Sequence edits in a minibinder against signal peptidase I

The target is signal peptidase I from Eubacteriales.

Target sequence: MTYEEYFKRHTELIYRNVGVSMLPMLKQGRDLFILKKKTDQRCKKYDVVLYYRKPGQYVLHRIVEVHEKEYVILGDNCEHKEYGIKEEDILAVMDSFVRKGKIISVSNWKYKLYAYLWYGIYPFRKQIFRWKRMAGRVRRVAKKAKK

Starting binder sequence: SRRRRLIERLIRRYEREYEAAKRGEGDMSSTMPIITAMDPDDPRASDPAYNGGASADPLEVYEEILRILRA

Co-folded model of the target and the binder:
Amino acid sequence: MTYEEYFKRHTELIYRNVGVSMLPMLKQGRDLFILKKKTDQRCKKYDVVLYYRKPGQYVLHRIVEVHEKEYVILGDNCEHKEYGIKEEDILAVMDSFVRKGKIISVSNWKYKLYAYLWYGIYPFRKQIFRWKRMAGRVRRVAKKAKK
Amino acid sequence: SRRRRLIERLIRRYEREYEAAKRGEGDMSSTMPIITAMDPDDPRASDPAYNGGASADPLEVYEEILRILRA
Repeated sequence: MTYEEYFKRHTELIYRNVGVSMLPMLKQGRDLFILKKKTDQRCKKYDVVLYYRKPGQYVLHRIVEVHEKEYVILGDNCEHKEYGIKEEDILAVMDSFVRKGKIISVSNWKYKLYAYLWYGIYPFRKQIFRWKRMAGRVRRVAKKAKK
Repeated sequence: SRRRRLIERLIRRYEREYEAAKRGEGDMSSTMPIITAMDPDDPRASDPAYNGGASADPLEVYEEILRILRA
């Protein structure tokens, strides 16, 4: 069953993510997200959305820019923005998430502050990703040289 | 509180769905694609463990959901 088929019969989904790209907000094995089926309303900046990414991926990431004909999307723990996401690619919008037996709504002011500030430091976080890649290469080169 | 009652309702709902899935019933009894959280340029994007190519056992997914709801 696809999520497109699922959302023909259901208006909400509680489910888990796989991977690390929405850290620190969502951690695999710790948290669940609660999604609501996409309506005809345009998504807003900072909305977390389930969308289809060609080929064959379903992804849960954050809208960081809203444009007339596209959305720009970025995972909370990702280095690179994704451009060209169309309205028809978006299947659902996160309404809340579950942590330690509690539902935390996206309307919560602490959550909104997190989303704003976390994206606000994205240029700094992007540079840290670059430094981590350089450090990894240096370690591999140094390891080879130790023979 | 209203949120605690919501969690309790979700637990009861997913307990019922889990039991139905053990019998091969319900919409979640079939394998659902993985919802991945991955940078589009990440080299792991082609790895089935990270990109939705591997399907999760629906019973294991229900068990994970219930574990987190009950935490």

Every structure and outcome here is a computed prediction, not a laboratory measurement.

Trial 1 combines two loop edits, D27P and T36Y. Binder Asp27 touches target Met1 and forms a salt bridge with target Arg9, while binder Thr36 makes backbone hydrogen bonds with the target's strand residues Tyr58 and Leu60. The pair is predicted to stabilize the complex, so this variant becomes the incumbent, the design on which further edits are made. Pro27 rests against target His10, and Tyr36 keeps the backbone bonds while adding contact with target Gln57. Binder Thr31 also gains a backbone bond to target Met1. A stiffer loop or the added aromatic surface may help, but neither edit can be credited alone.

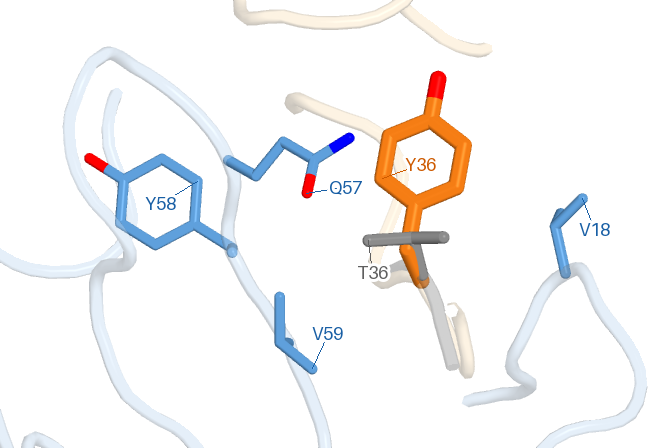
T36Y beside target Val18, Gln57, Tyr58 and Val59, with the old side chain gray, the new one orange and target residues blue. Each close-up shows one of several predicted models, with close polar atoms joined by dashes; the discussion ignores those that don't recur across predictions.

Trial 2 makes the loop edit P33M. Binder Pro33 lies against target Tyr3 and Tyr58, and its backbone hydrogen bonds to Tyr3. Predicted stability is about the same, and proline stays. Methionine keeps the bond and the Tyr58 contact but no longer packs against Tyr3, which suggests that this packing is dispensable.

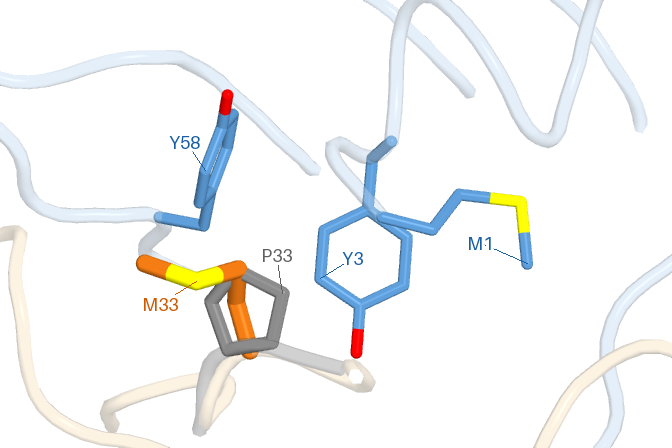
P33M with target Met1, Tyr3 and Tyr58.

Trial 3 introduces I35W. Binder Ile35, in the same loop, sits among target Tyr3, Tyr15, Phe33 and Leu50 and shares a backbone hydrogen bond with target Val18. The edit is predicted to destabilize the complex and is dropped. Tryptophan loses all these contacts, bonding instead to the backbone of target Tyr58, and binder Tyr36 loses its bond to target Leu60. The indole is probably too large for this hydrophobic pocket and displaces the loop.

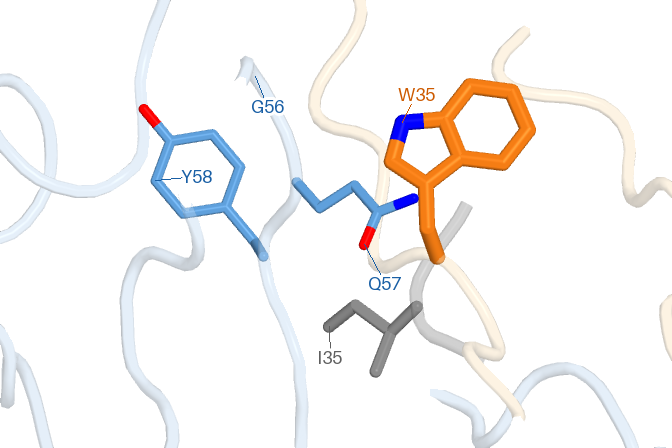
I35W with target Gly56, Gln57 and Tyr58, the old binder overlaid on the new pose.

In trial 4, N51R replaces a binder loop asparagine that touches target Gly56 and hydrogen bonds to target Gln57. The prediction is essentially unchanged, so the incumbent stands. Arginine lies against target Pro55, while the backbone of binder Tyr50 picks up a bond to Gln57, perhaps making up for the one lost.

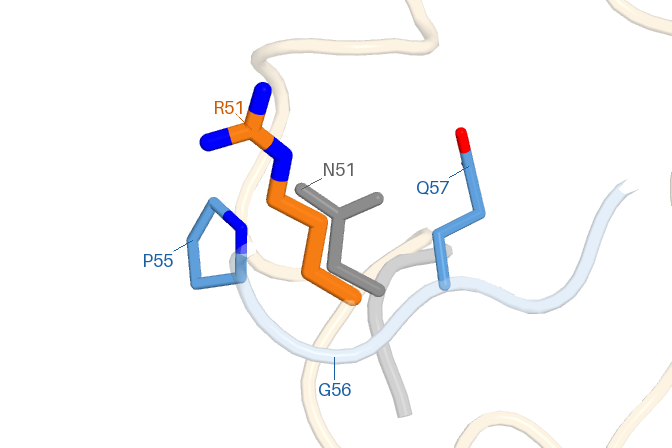
N51R with target Pro55, Gly56 and Gln57.

Trial 5 tests A45Q, at a binder loop alanine that only grazes target Arg53 and Gln57. The edit is predicted to be neutral and is not kept. Glutamine makes the same marginal contacts, so its longer side chain apparently finds no firm partner.

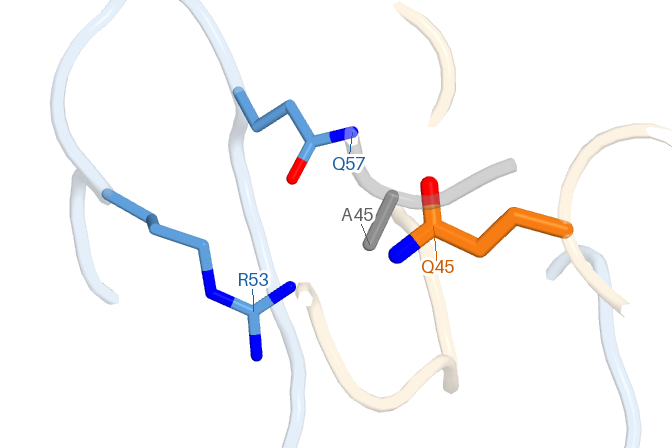
A45Q with target Arg53 and Gln57, the old binder overlaid on the new pose.

Trial 6 makes E64K in the binder's second helix, where Glu64 lies against target Arg16 and forms a salt bridge with it. This reversal of charge is predicted to destabilize the complex, and glutamate is retained. Lysine still touches Arg16, but now puts one positive charge beside another. Exchanging attraction for repulsion is the likely cost.

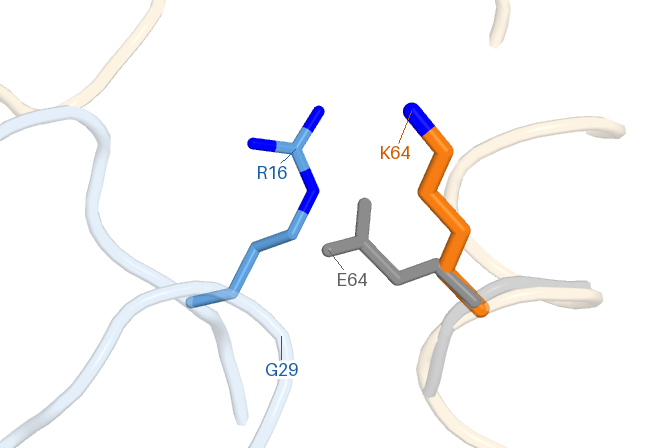
E64K with target Arg16 and Gly29.

Trial 7 moves to the binder's first helix with R4Q. Arg4 has no persistent contact with the target. Predicted stability hardly moves, and the incumbent remains. Glutamine has no lasting partner either, as expected for a position outside the interface.

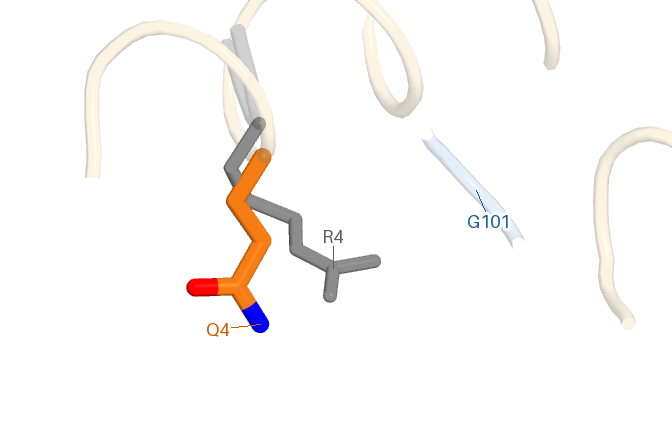
R4Q with target Gly101.

Trial 8, N51Q, returns to the binder asparagine that touches target Gly56 and bonds to target Gln57. The complex is predicted to be about as stable as before, and Asn51 stays. Glutamine reaches target Pro55 and hydrogen bonds to the backbone of Gly56. Taken with trial 4, this suggests that several polar side chains can make comparable contacts here.

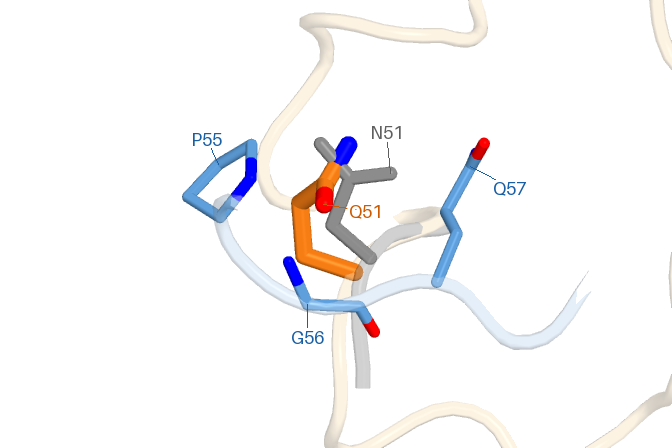
N51Q with target Pro55, Gly56 and Gln57.

In trial 9, V61N alters a valine in the binder's second helix that leans on target Tyr15. No appreciable change in stability is predicted, so valine is kept. Asparagine preserves that contact and hydrogen bonds to target Tyr15 and Arg16, while binder Glu64 loses its salt bridge to Arg16. The gains and the loss may cancel.

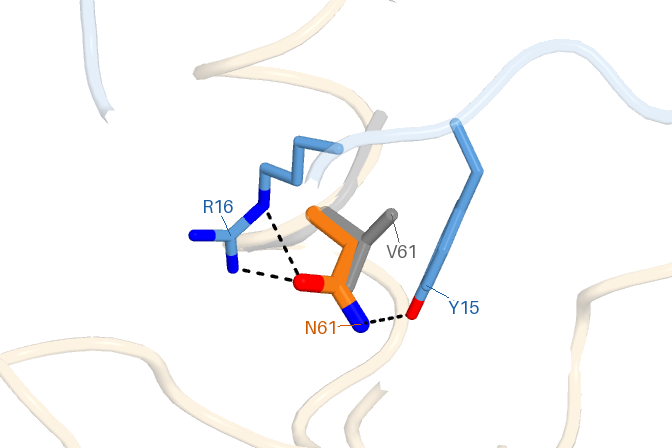
V61N with target Tyr15 and Arg16.

Trial 10 applies P27L to the binder loop proline that rests against target His10. The predicted effect is neutral, leaving Pro27 in the incumbent. Leucine touches both His10 and Tyr6 of the target. The proline ring therefore seems unnecessary when another nonpolar side chain can cover this surface.

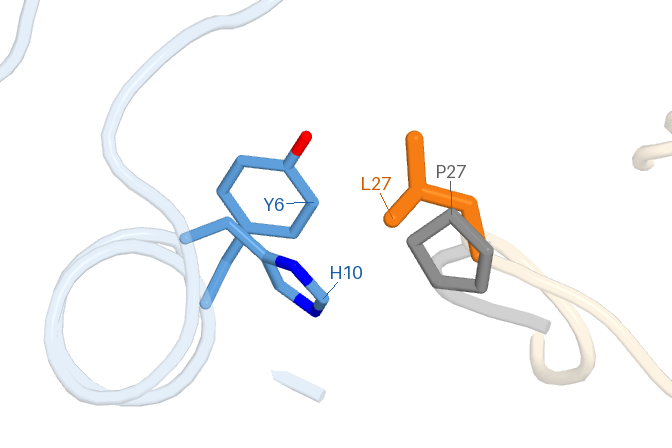
P27L with target Tyr6 and His10.

Trial 11 makes the loop edit M38G. Binder Met38 hydrogen bonds through its backbone to target Ser21 and Arg53. Predicted stability stays level, and the edit is set aside. Glycine retains only the Ser21 bond, and binder Ala37 loses some packing, while binder Tyr50 gains contact with target Val18. The methionine side chain probably contributes little directly.

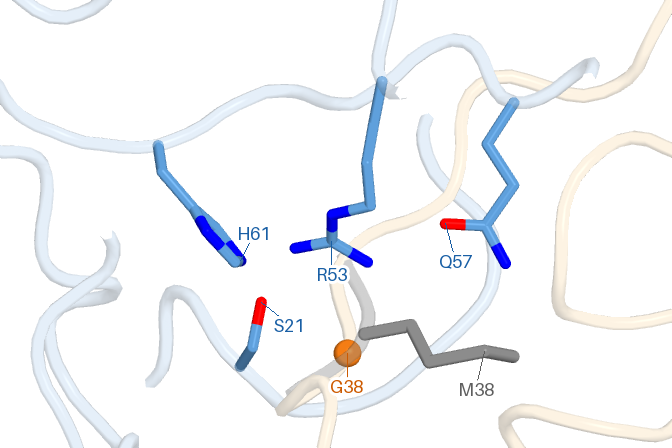
M38G with target Ser21, Arg53, Gln57 and His61.

Trial 12 tests Y14W in the first helix. Binder Tyr14 lies against target Ile14, a strand residue, and hydrogen bonds to its backbone. The edit is predicted neither to stabilize nor to destabilize the complex, and the incumbent holds. Tryptophan keeps the packing without the bond, suggesting that neither the bond nor a larger ring adds much.

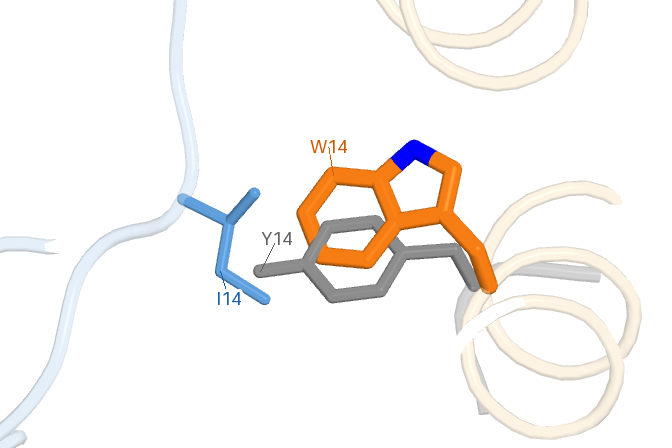
Y14W with target Ile14.

In trial 13 the edit is A37Q. Binder Ala37 nestles against target Asn17, Gly19, Ser21 and Met22, with backbone hydrogen bonds to Val18, Val20 and Ser21 of that same target loop. Stability is predicted to be much the same, and alanine stays. Glutamine keeps the packing and adds a hydrogen bond to Asn17, but both it and binder Ile35 lose their backbone bonds to Val18. A side-chain bond may thus be offsetting poorer backbone pairing.

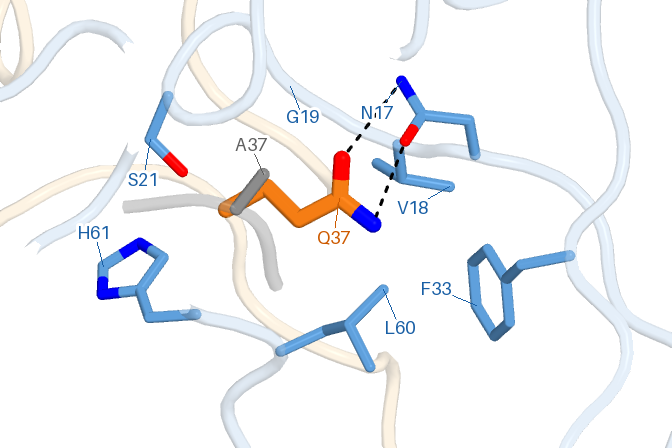
A37Q with target Asn17, Val18, Gly19, Ser21, Phe33, Leu60 and His61.

Trial 14, Y14V, revisits the binder tyrosine that touches target Ile14 and bonds to its backbone. Valine is predicted to stabilize the complex and joins the incumbent. It keeps the nonpolar contact without the hydrogen bond, and binder Ile65 now reaches target Ile14 too. Since tryptophan also lacks the bond but brings no gain, size is a plausible explanation: a compact side chain may let both helices settle around the target isoleucine.

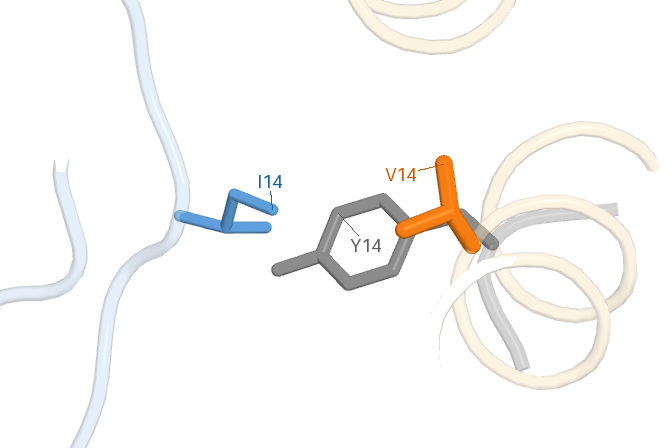
Y14V with target Ile14.

Trial 15 makes L6E in the binder's first helix, where the incumbent's Leu6 only brushes target Ile103. The edit is predicted to stabilize the complex and is carried forward. Glutamate has equally little contact with Ile103, and elsewhere binder Asp41 comes near the like charge of target Glu79. These contacts do not explain the gain.

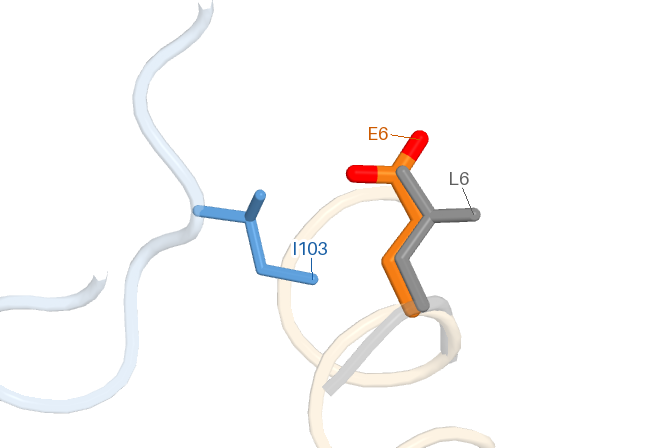
L6E with target Ile103.

Trial 16 pairs P33V in the loop with V61L in the second helix. Binder Pro33 touches target Tyr3 and Tyr58, and binder Val61 touches target Tyr15 and Arg16. Together the edits are predicted to destabilize the complex, and neither is kept. Val33 retains the backbone bond to Tyr3 but packs only against Tyr58, while Leu61 keeps both partners. Binder Val14 loses contact with target Ile14, which binder Leu69 now touches, and binder Ala37 loses target Gly19. A shift in the binder's seating may be responsible, but the edits cannot be separated, and the same loss of Tyr3 packing is tolerated in trial 2.

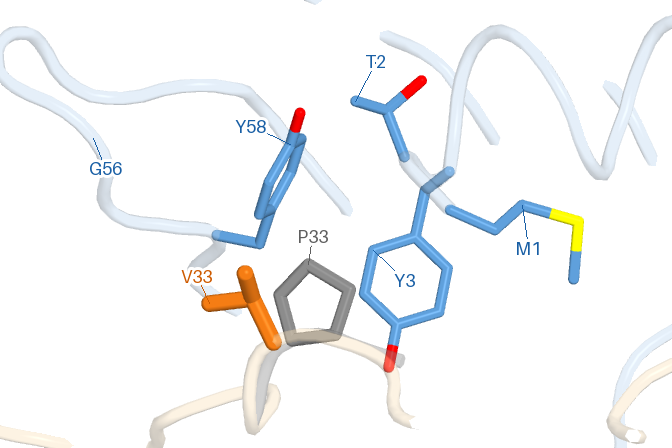
P33V with target Met1, Thr2, Tyr3, Gly56 and Tyr58.

The best design of the series is the incumbent from trial 15, carrying L6E, Y14V, D27P and T36Y. Its complex is predicted to be far more stable than that of the starting design, and its interface is modelled with confidence.

Final binder sequence: SRRRREIERLIRRVEREYEAAKRGEGPMSSTMPIIYAMDPDDPRASDPAYNGGASADPLEVYEEILRILRA

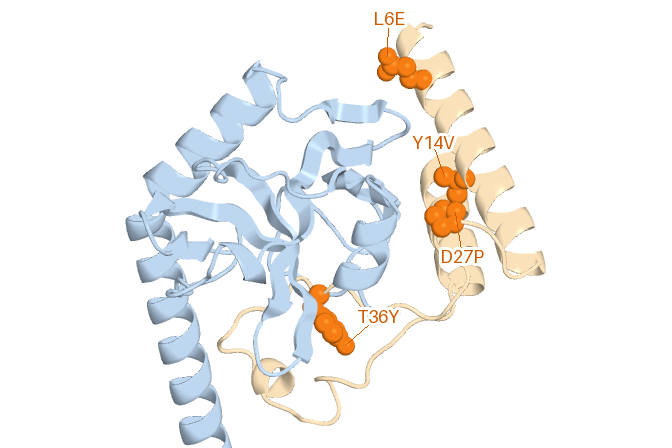
The final complex, with the target pale blue, the binder pale orange and the side chains that differ from the start as orange spheres.

Against this target, the predictions favor a binder loop that combines backbone pairing with a well-sized hydrophobic anchor. Binder positions 36 to 38 hydrogen bond through their backbones to the target strand at Tyr58 and Leu60 and to the target loop from Val18 to Ser21. Binder Ile35 supplies the aliphatic anchor among target Tyr3, Tyr15 and Leu50. Tyrosine at binder position 36 and proline at 27 are favored as a pair, with leucine serving about as well at 27.

On the helices, the predictions favor a compact nonpolar residue at binder position 14, joining binder Leu10 and Ile65 around target Ile14, and glutamate over lysine at position 64, opposite target Arg16. Glutamate is also preferred to leucine at binder position 6, for no evident reason. Binder positions 4, 33, 37, 38, 45, 51 and 61 tolerate the single edits tried without benefiting from them. The changes to avoid, according to the predictions, are a bulky tryptophan at 35, a positive charge at 64, and the combination of valine at 33 with leucine at 61.